Reading the interface between a minibinder and a transglycosylase domain

The surface this binder covered lay on a transglycosylase SLT domain-containing protein. It ran from the target's N-terminus, across a hydrophobic patch between helices, to a loop flanked by an arginine. The binder laid its second helix along that stretch. All the structures and binding outcomes here came from computation, and none from measurement.

The target sequence: MITWKAFILALIMQESGGNDRAIGDNGASHGPLQIQEACLIDANQWRKANGLSQFKFPDDCYDRNKSEAILIAYLHRYATEERLGRVPTIEDYARIWNGGPNGYKKQATVKYWSKLEKRLRVK

The starting binder: MKKKISAEILFIILMIELIILEKAFEKMKKNGVDEEIVSEYNGRFLRIEMKIYTFVEKEEEKEKKK

Structure prediction before any mutation:
Amino acid sequence: MITWKAFILALIMQESGGNDRAIGDNGASHGPLQIQEACLIDANQWRKANGLSQFKFPDDCYDRNKSEAILIAYLHRYATEERLGRVPTIEDYARIWNGGPNGYKKQATVKYWSKLEKRLRVK
Amino acid sequence: MKKKISAEILFIILMIELIILEKAFEKMKKNGVDEEIVSEYNGRFLRIEMKIYTFVEKEEEKEKKK
Repeated sequence: MITWKAFILALIMQESGGNDRAIGDNGASHGPLQIQEACLIDANQWRKANGLSQFKFPDDCYDRNKSEAILIAYLHRYATEERLGRVPTIEDYARIWNGGPNGYKKQATVKYWSKLEKRLRVK
Repeated sequence: MKKKISAEILFIILMIELIILEKAFEKMKKNGVDEEIVSEYNGRFLRIEMKIYTFVEKEEEKEKKK
């Protein structure tokens, strides 16, 4: 069984190699989870609708705990049974993180998931 | 104060649900259940963990506003 702690660690390693100060994609991606502004805007909309505080781009993206909260909000918003027509799997969570709301359908996210799956096996 | 008690009960329910799923997963792994079924249950388990995280975060933010 893959726990949340194992999942988020694997995502962090895949996105930034564990570098909380990482900046990628020509300055668009920030922190351990390589968050872009559009992603944070979506997460903040969900957080506001759910009575939670909003985070600031990009400074809060460097905070590992806040980055985790952003990821969770994003997955709460987009990785839902209603949107997918079935219970989301761990693969669905990863592909949505990588490719956005429809990432679970995109061929481009298949390789991203394949790499993450290898990390989750710890072999 | 009443909301704090209700919130504690909801948290306990989520924790019990998490424990039940964890034990079910262990049985499925031991019995060689189809990997697709195992993957679905792992997705459900992660969803509950995310709900618990959000629940705790909401309660902490409420405490700061008192």

Each variant was built on the baseline, the best design up to that point, and compared with it.

We begin with Glu57→Lys. The binder's glutamate had formed a salt bridge with target Arg47 and rested on target Leu52. With this mutation, the binder was predicted to grip the target far worse. The lysine only grazed Leu52, and a new hydrogen bond from binder Lys58 to target Asn50 did not compensate. Putting a positive charge near an arginine probably turned attraction into repulsion.

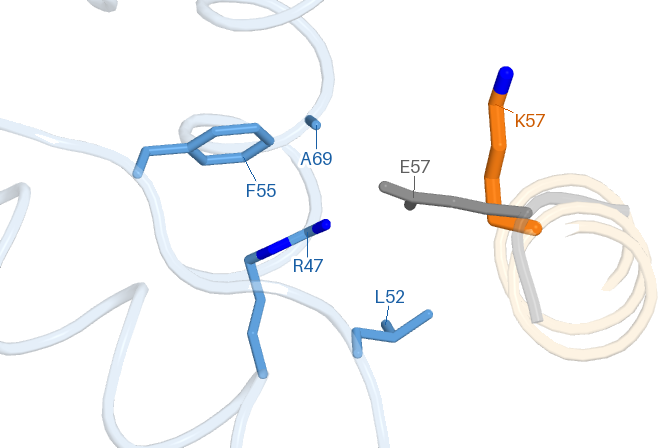
Glu57→Lys near target Arg47 and Leu52, with the old side chain in gray, the new one in orange and target residues in blue. Here and below, any dashes link polar atoms that lie close in one sampled model; the description keeps to bonds found in a majority of the models.

Next came Met50→Arg + Tyr53→Phe. The methionine had sat among the target's Trp4, Ile72, Leu75 and Tyr93, while the tyrosine lay along Glu68, Ala69 and Ile72 and hydrogen-bonded to the Asn65 backbone. Set against the baseline, this variant was a much weaker predicted binder. It could not be placed on the target with confidence. A charge in a hydrophobic pocket is the likelier culprit, though the mutations were not separated.

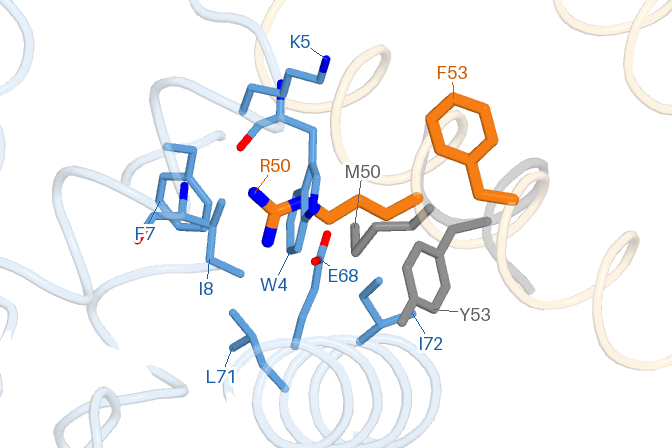
Met50→Arg + Tyr53→Phe, laid onto the earlier pose, near target Trp4, Phe7, Glu68 and Ile72.

Asn42→Thr replaced a residue that lay against target Met1 and Ile2 and hydrogen-bonded to the Ile2 backbone. Our model estimated that this diminished binding. Threonine hardly reached either residue, and binder Phe45 lost touch with target Thr3. The shorter side chain presumably could not stand in for the amide.

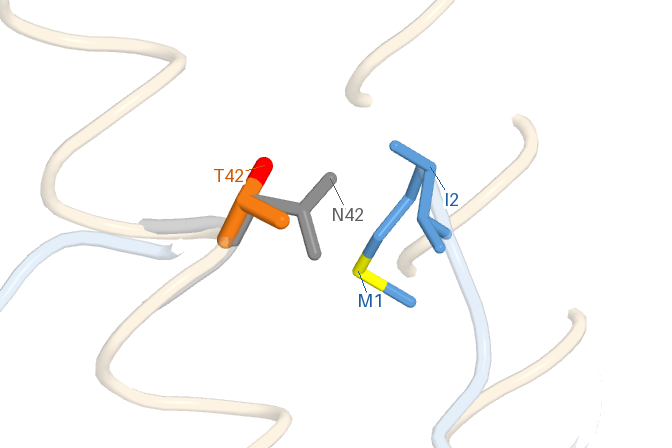
Asn42→Thr beside target Met1 and Ile2.

In Glu26→Tyr + Glu49→Gln, the first glutamate had no lasting target contact, while the second touched the target's Thr3 and Trp4 and hydrogen-bonded to the Trp4 backbone. When both were mutated, predicted binding went up, and this became the baseline. Gln49 kept the Trp4 interactions, Tyr26 stayed unengaged, and the binder's Asn42 and Leu46 reached target Ile90 and Phe7, respectively. A neutral amide may be easier to bury than an acid, but neither mutation can take sole credit.

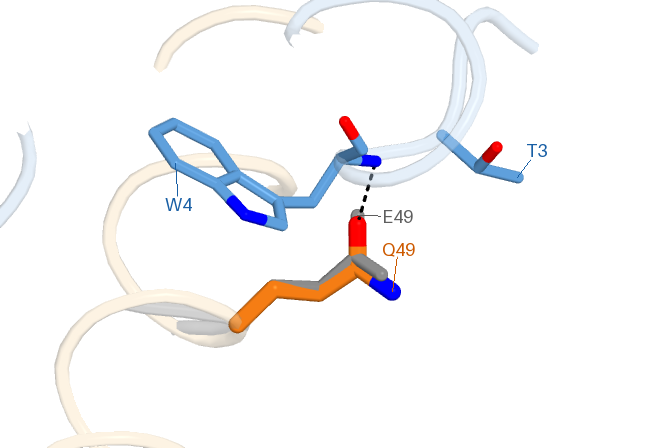
Glu49→Gln beside target Thr3 and Trp4.

Glu40→Gln altered a residue resting on target Val87. With it, the binder was expected to grip better, so it too was carried forward. Glutamine kept that contact, while the binder's Glu22 and Tyr26 settled against target Met1, with Tyr26 hydrogen-bonding to its backbone. Shedding a charge beside a valine may have helped, though the local contacts do not explain those distant gains.

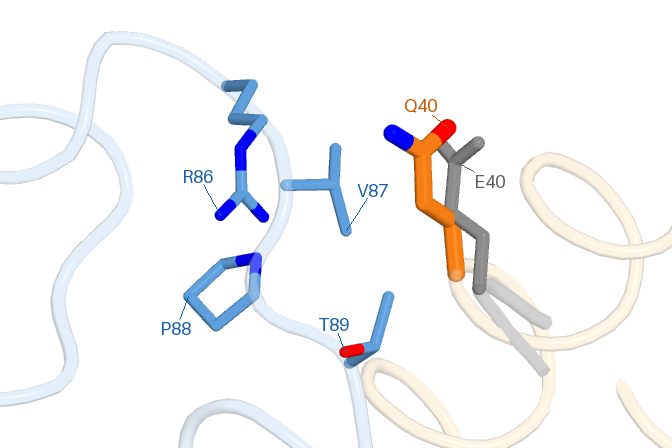
Glu40→Gln by the target loop from Arg86 to Thr89.

Then came Glu22→Pro + Arg47→His. Glu22 had touched target Met1, and the binder's own Arg47 by now hydrogen-bonded to the backbone of target Leu75 and Ala79. Compared with the baseline, this was a weaker binder in the model. Proline still touched Met1, but histidine only brushed the target's His76 and Tyr93, and Tyr26 let go of Met1. Histidine probably lacked the reach, and proline may have disturbed the first helix.

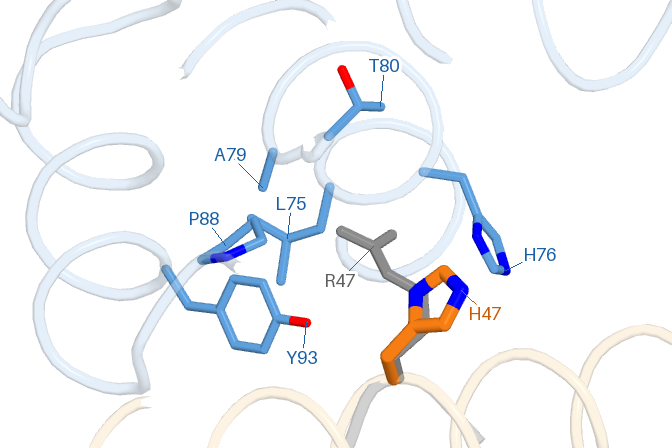
Arg47→His near target Leu75, His76, Ala79 and Tyr93.

Tyr53→Leu exchanged a ring that, in this baseline, leaned on target Trp4 and Ile72. Our model estimated that binding was essentially unchanged, and the baseline stood. Leucine met the same partners, suggesting that hydrophobic bulk was enough here.

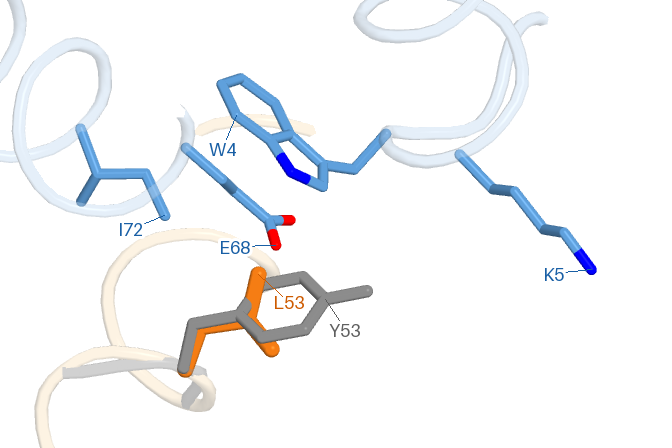
Tyr53→Leu near target Trp4 and Ile72.

In Phe45→Leu + Gln49→Ala, the phenylalanine had covered target Met1 and the glutamine had held target Trp4. With both mutations made, computed binding went down. Leucine still reached Met1, but alanine scarcely met Trp4, and the binder's Tyr26, Gln40 and Arg47 also gave up interactions. Losing the hydrogen bond to the Trp4 backbone was a plausible cause.

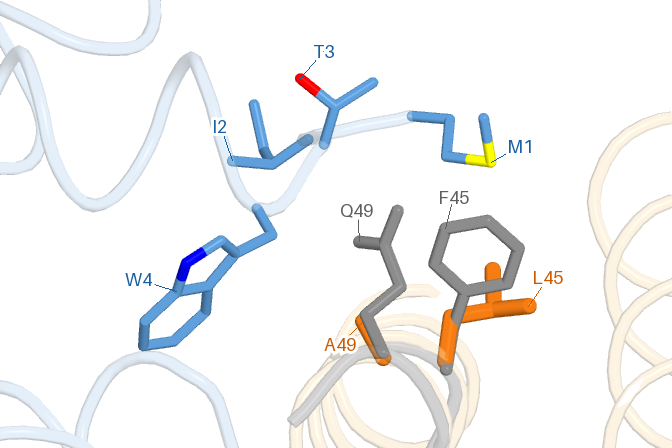
Phe45→Leu + Gln49→Ala along target Met1 to Trp4.

Ser39→Gly + Gly43→Ala changed a serine that skimmed target Thr89 and a glycine whose backbone hydrogen-bonded to target Tyr93. The binder was predicted to grip about the same, and the pair was not kept. Ala43 retained the bond and touched Thr89, while Gly39 had no steady contact and Gln40 left target Val87. Small gains and losses may have cancelled.

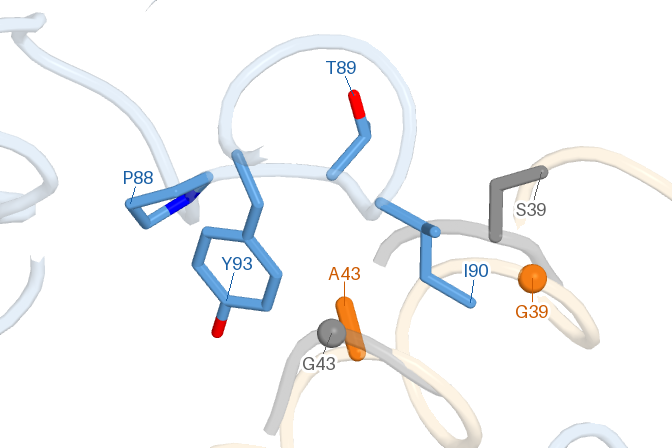
Ser39→Gly + Gly43→Ala near target Thr89 and Tyr93.

Next was Arg44→Val + Glu61→Ile. The arginine had lain on target Val87, and the glutamate had paired with target Arg47, touched Leu52 and hydrogen-bonded to Ser53. This variant was a weaker predicted binder than the baseline. Valine hardly reached Val87, isoleucine kept only Leu52, and the binder's Glu22 and Tyr26 released target Met1. The missing salt bridge and hydrogen bonds likely contributed.

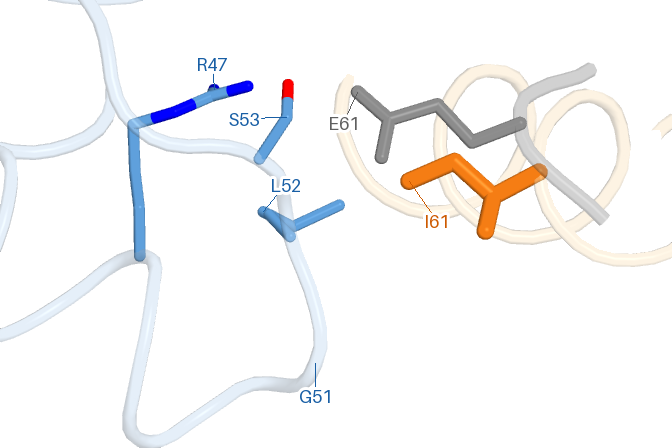
Glu61→Ile near target Arg47, Leu52 and Ser53.

Leu46→Ala + Gln49→Ala combined the earlier mutation of the glutamine holding target Trp4 with one at a leucine nestled among the target's Thr3, Trp4, Phe7, Ile90 and Tyr93. Our model estimated that this sharply diminished binding. Ala46 touched only Trp4 and Tyr93, and Ala49 touched Trp4 without a hydrogen bond. The drop exceeded that of the earlier Gln49→Ala pair, hinting that an underfilled pocket added to the cost.

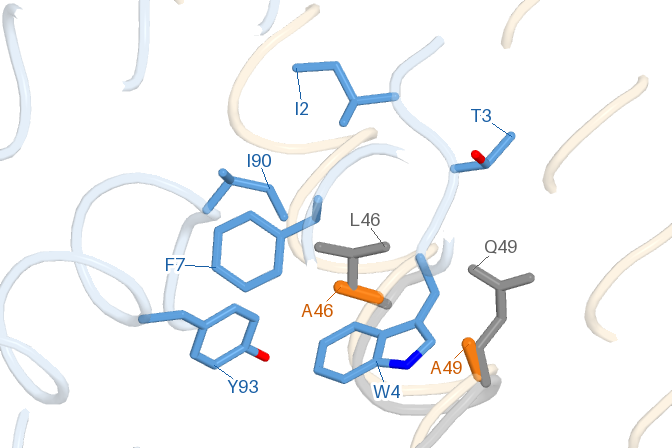
Leu46→Ala + Gln49→Ala near target Trp4, Phe7, Ile90 and Tyr93.

Gln40→Arg + Phe45→Leu replaced residues resting on target Val87 and Met1, respectively. With these in place, modelled binding fell. Arginine merely skimmed the target's loop, leucine still met Met1, and the binder's Tyr26 and Arg47 lost hydrogen bonds. A positive charge may sit poorly near target Arg86, but Phe45→Leu had now appeared in two weaker variants and could share the blame.

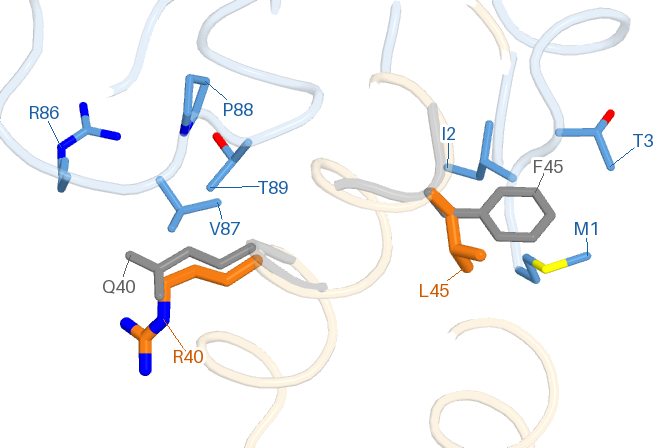
Gln40→Arg + Phe45→Leu near target Met1, Arg86 and Val87.

In Leu46→Phe + Lys58→Arg, the leucine had filled the pocket by target Trp4, and the lysine had touched target Leu52 and hydrogen-bonded to the Asn50 backbone. The binder was expected to grip far worse. Phenylalanine kept the pocket contacts and added target Ile2, arginine kept the hydrogen bond but left Leu52, and the binder's Glu22 and Tyr26 came off target Met1. Perhaps the ring crowded the pocket. Touching more residues need not mean fitting better.

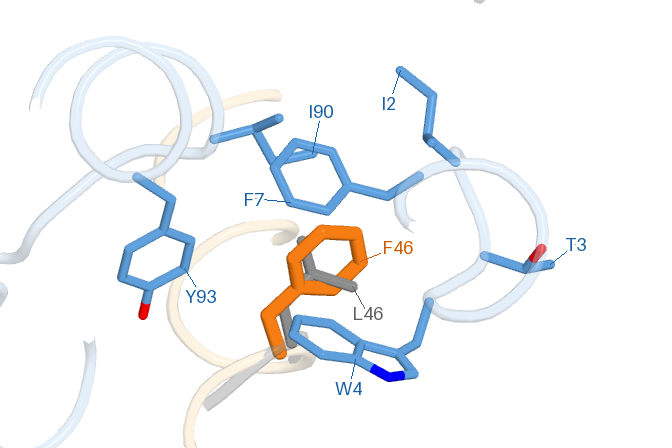
Leu46→Phe among target Ile2, Trp4, Phe7, Ile90 and Tyr93.

Thr54→Val removed the hydroxyl from a residue that lay on target Trp46 and hydrogen-bonded to target His76. The variant was an equivalent predicted binder and was not adopted. Valine kept Trp46, and binder Met50 now packed against His76, which may have offset the lost bond.

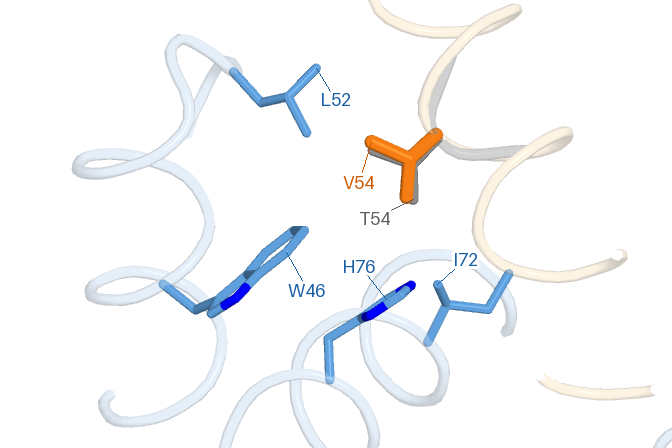
Thr54→Val near target Trp46 and His76.

Then came Gly43→Pro + Leu46→Lys, at the glycine bonded to target Tyr93 and the leucine in the neighbouring pocket. Our model estimated that binding was greatly diminished. No reliable binding arrangement emerged. Proline within a helix and lysine in a hydrophobic pocket could each account for that.

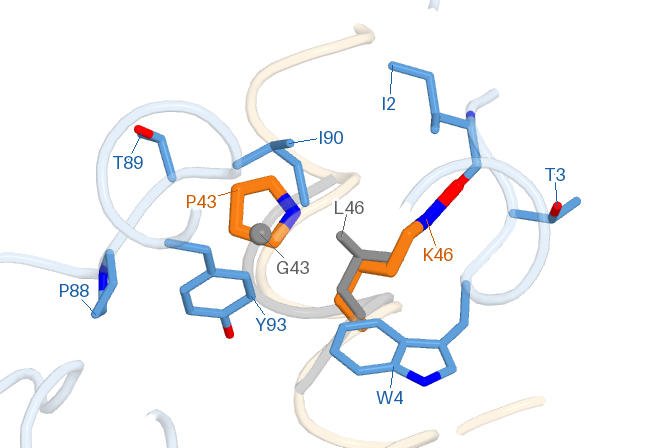
Gly43→Pro + Leu46→Lys near target Trp4, Ile90 and Tyr93.

Lys4→Ala + Leu46→Val paired a binder loop residue that had no steady target contact with that same pocket leucine. With both mutations, predicted binding rose, and this became the baseline. Ala4 stayed off the interface, while valine kept the target's Thr3, Trp4, Ile90 and Tyr93 but not Phe7. The binder's Asn42 and Arg47 also shed interactions, so the contacts do not explain the gain. Valine may fit more comfortably, but it was never tested alone.

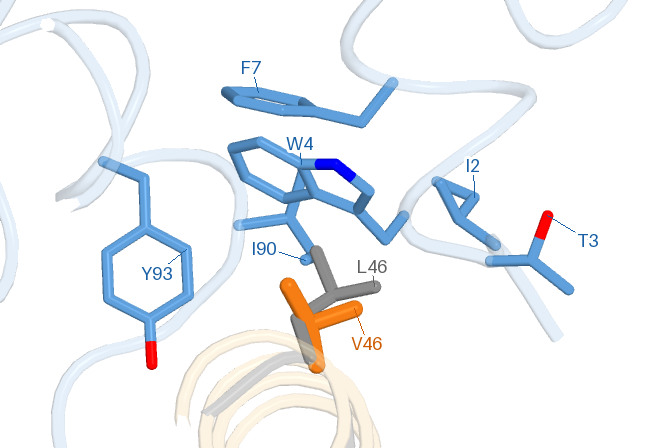
Leu46→Val among target Thr3, Trp4, Phe7, Ile90 and Tyr93.

In Tyr53→Leu + Lys66→Gln, the tyrosine once again lay along the target's Glu68, Ala69 and Ile72, bonded to the Asn65 backbone, while the terminal lysine had no lasting contact. The binder was predicted to grip about the same, so the baseline stayed. Leucine settled on target Trp4 and Ile72, and Gln66 remained free. Hydrophobic packing again seemed an adequate substitute.

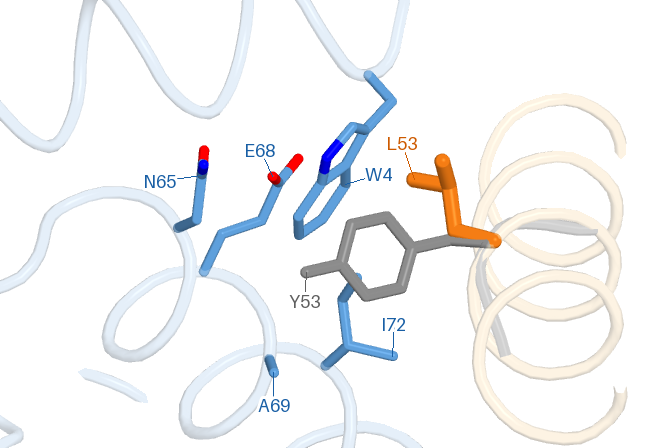
Tyr53→Leu near target Trp4, Asn65, Glu68 and Ile72.

The best design overall carried Lys4→Ala + Glu26→Tyr + Glu40→Gln + Leu46→Val + Glu49→Gln. It was predicted to bind far better than the starting design, with a confidently modelled interface.

The final sequence: MKKAISAEILFIILMIELIILEKAFYKMKKNGVDEEIVSQYNGRFVRIQMKIYTFVEKEEEKEKKK

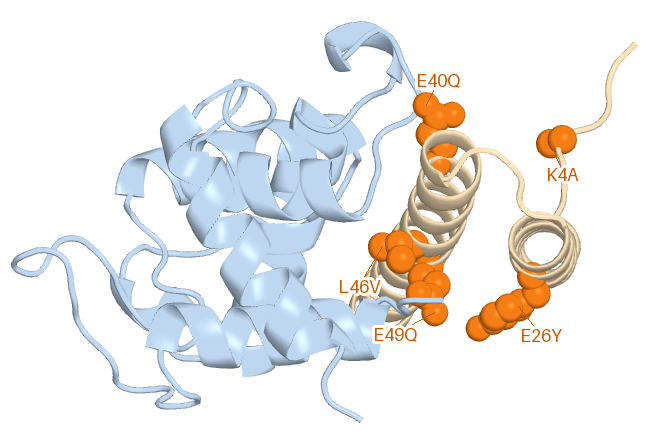
The final complex, with the target in pale blue, the binder in pale orange and the mutated side chains as orange spheres.

So what did this target want? At the centre, around the target's Trp4, Ile72, Ile90 and Tyr93, the predictions favored a methionine at binder position 50 and a medium-sized aliphatic residue at 46. Variants with a charge at either position, or with alanine or phenylalanine at 46, fared much worse, though each carried a second mutation. Position 53 accepted tyrosine or leucine, 54 threonine or valine, and 43 glycine or alanine.

Along the target's N-terminus, the predictions favored Asn42 and Gln49 on the binder for backbone hydrogen bonds, with Tyr26 and Phe45 covering target Met1. Near target Val87 they favored a neutral Gln40, and beside target Ala79 the long reach of binder Arg47. Facing the target's own Arg47, they favored glutamates at 57 and 61. They argued against reversing that charge, shortening the hydrogen-bonding side chains, or putting proline into the helices.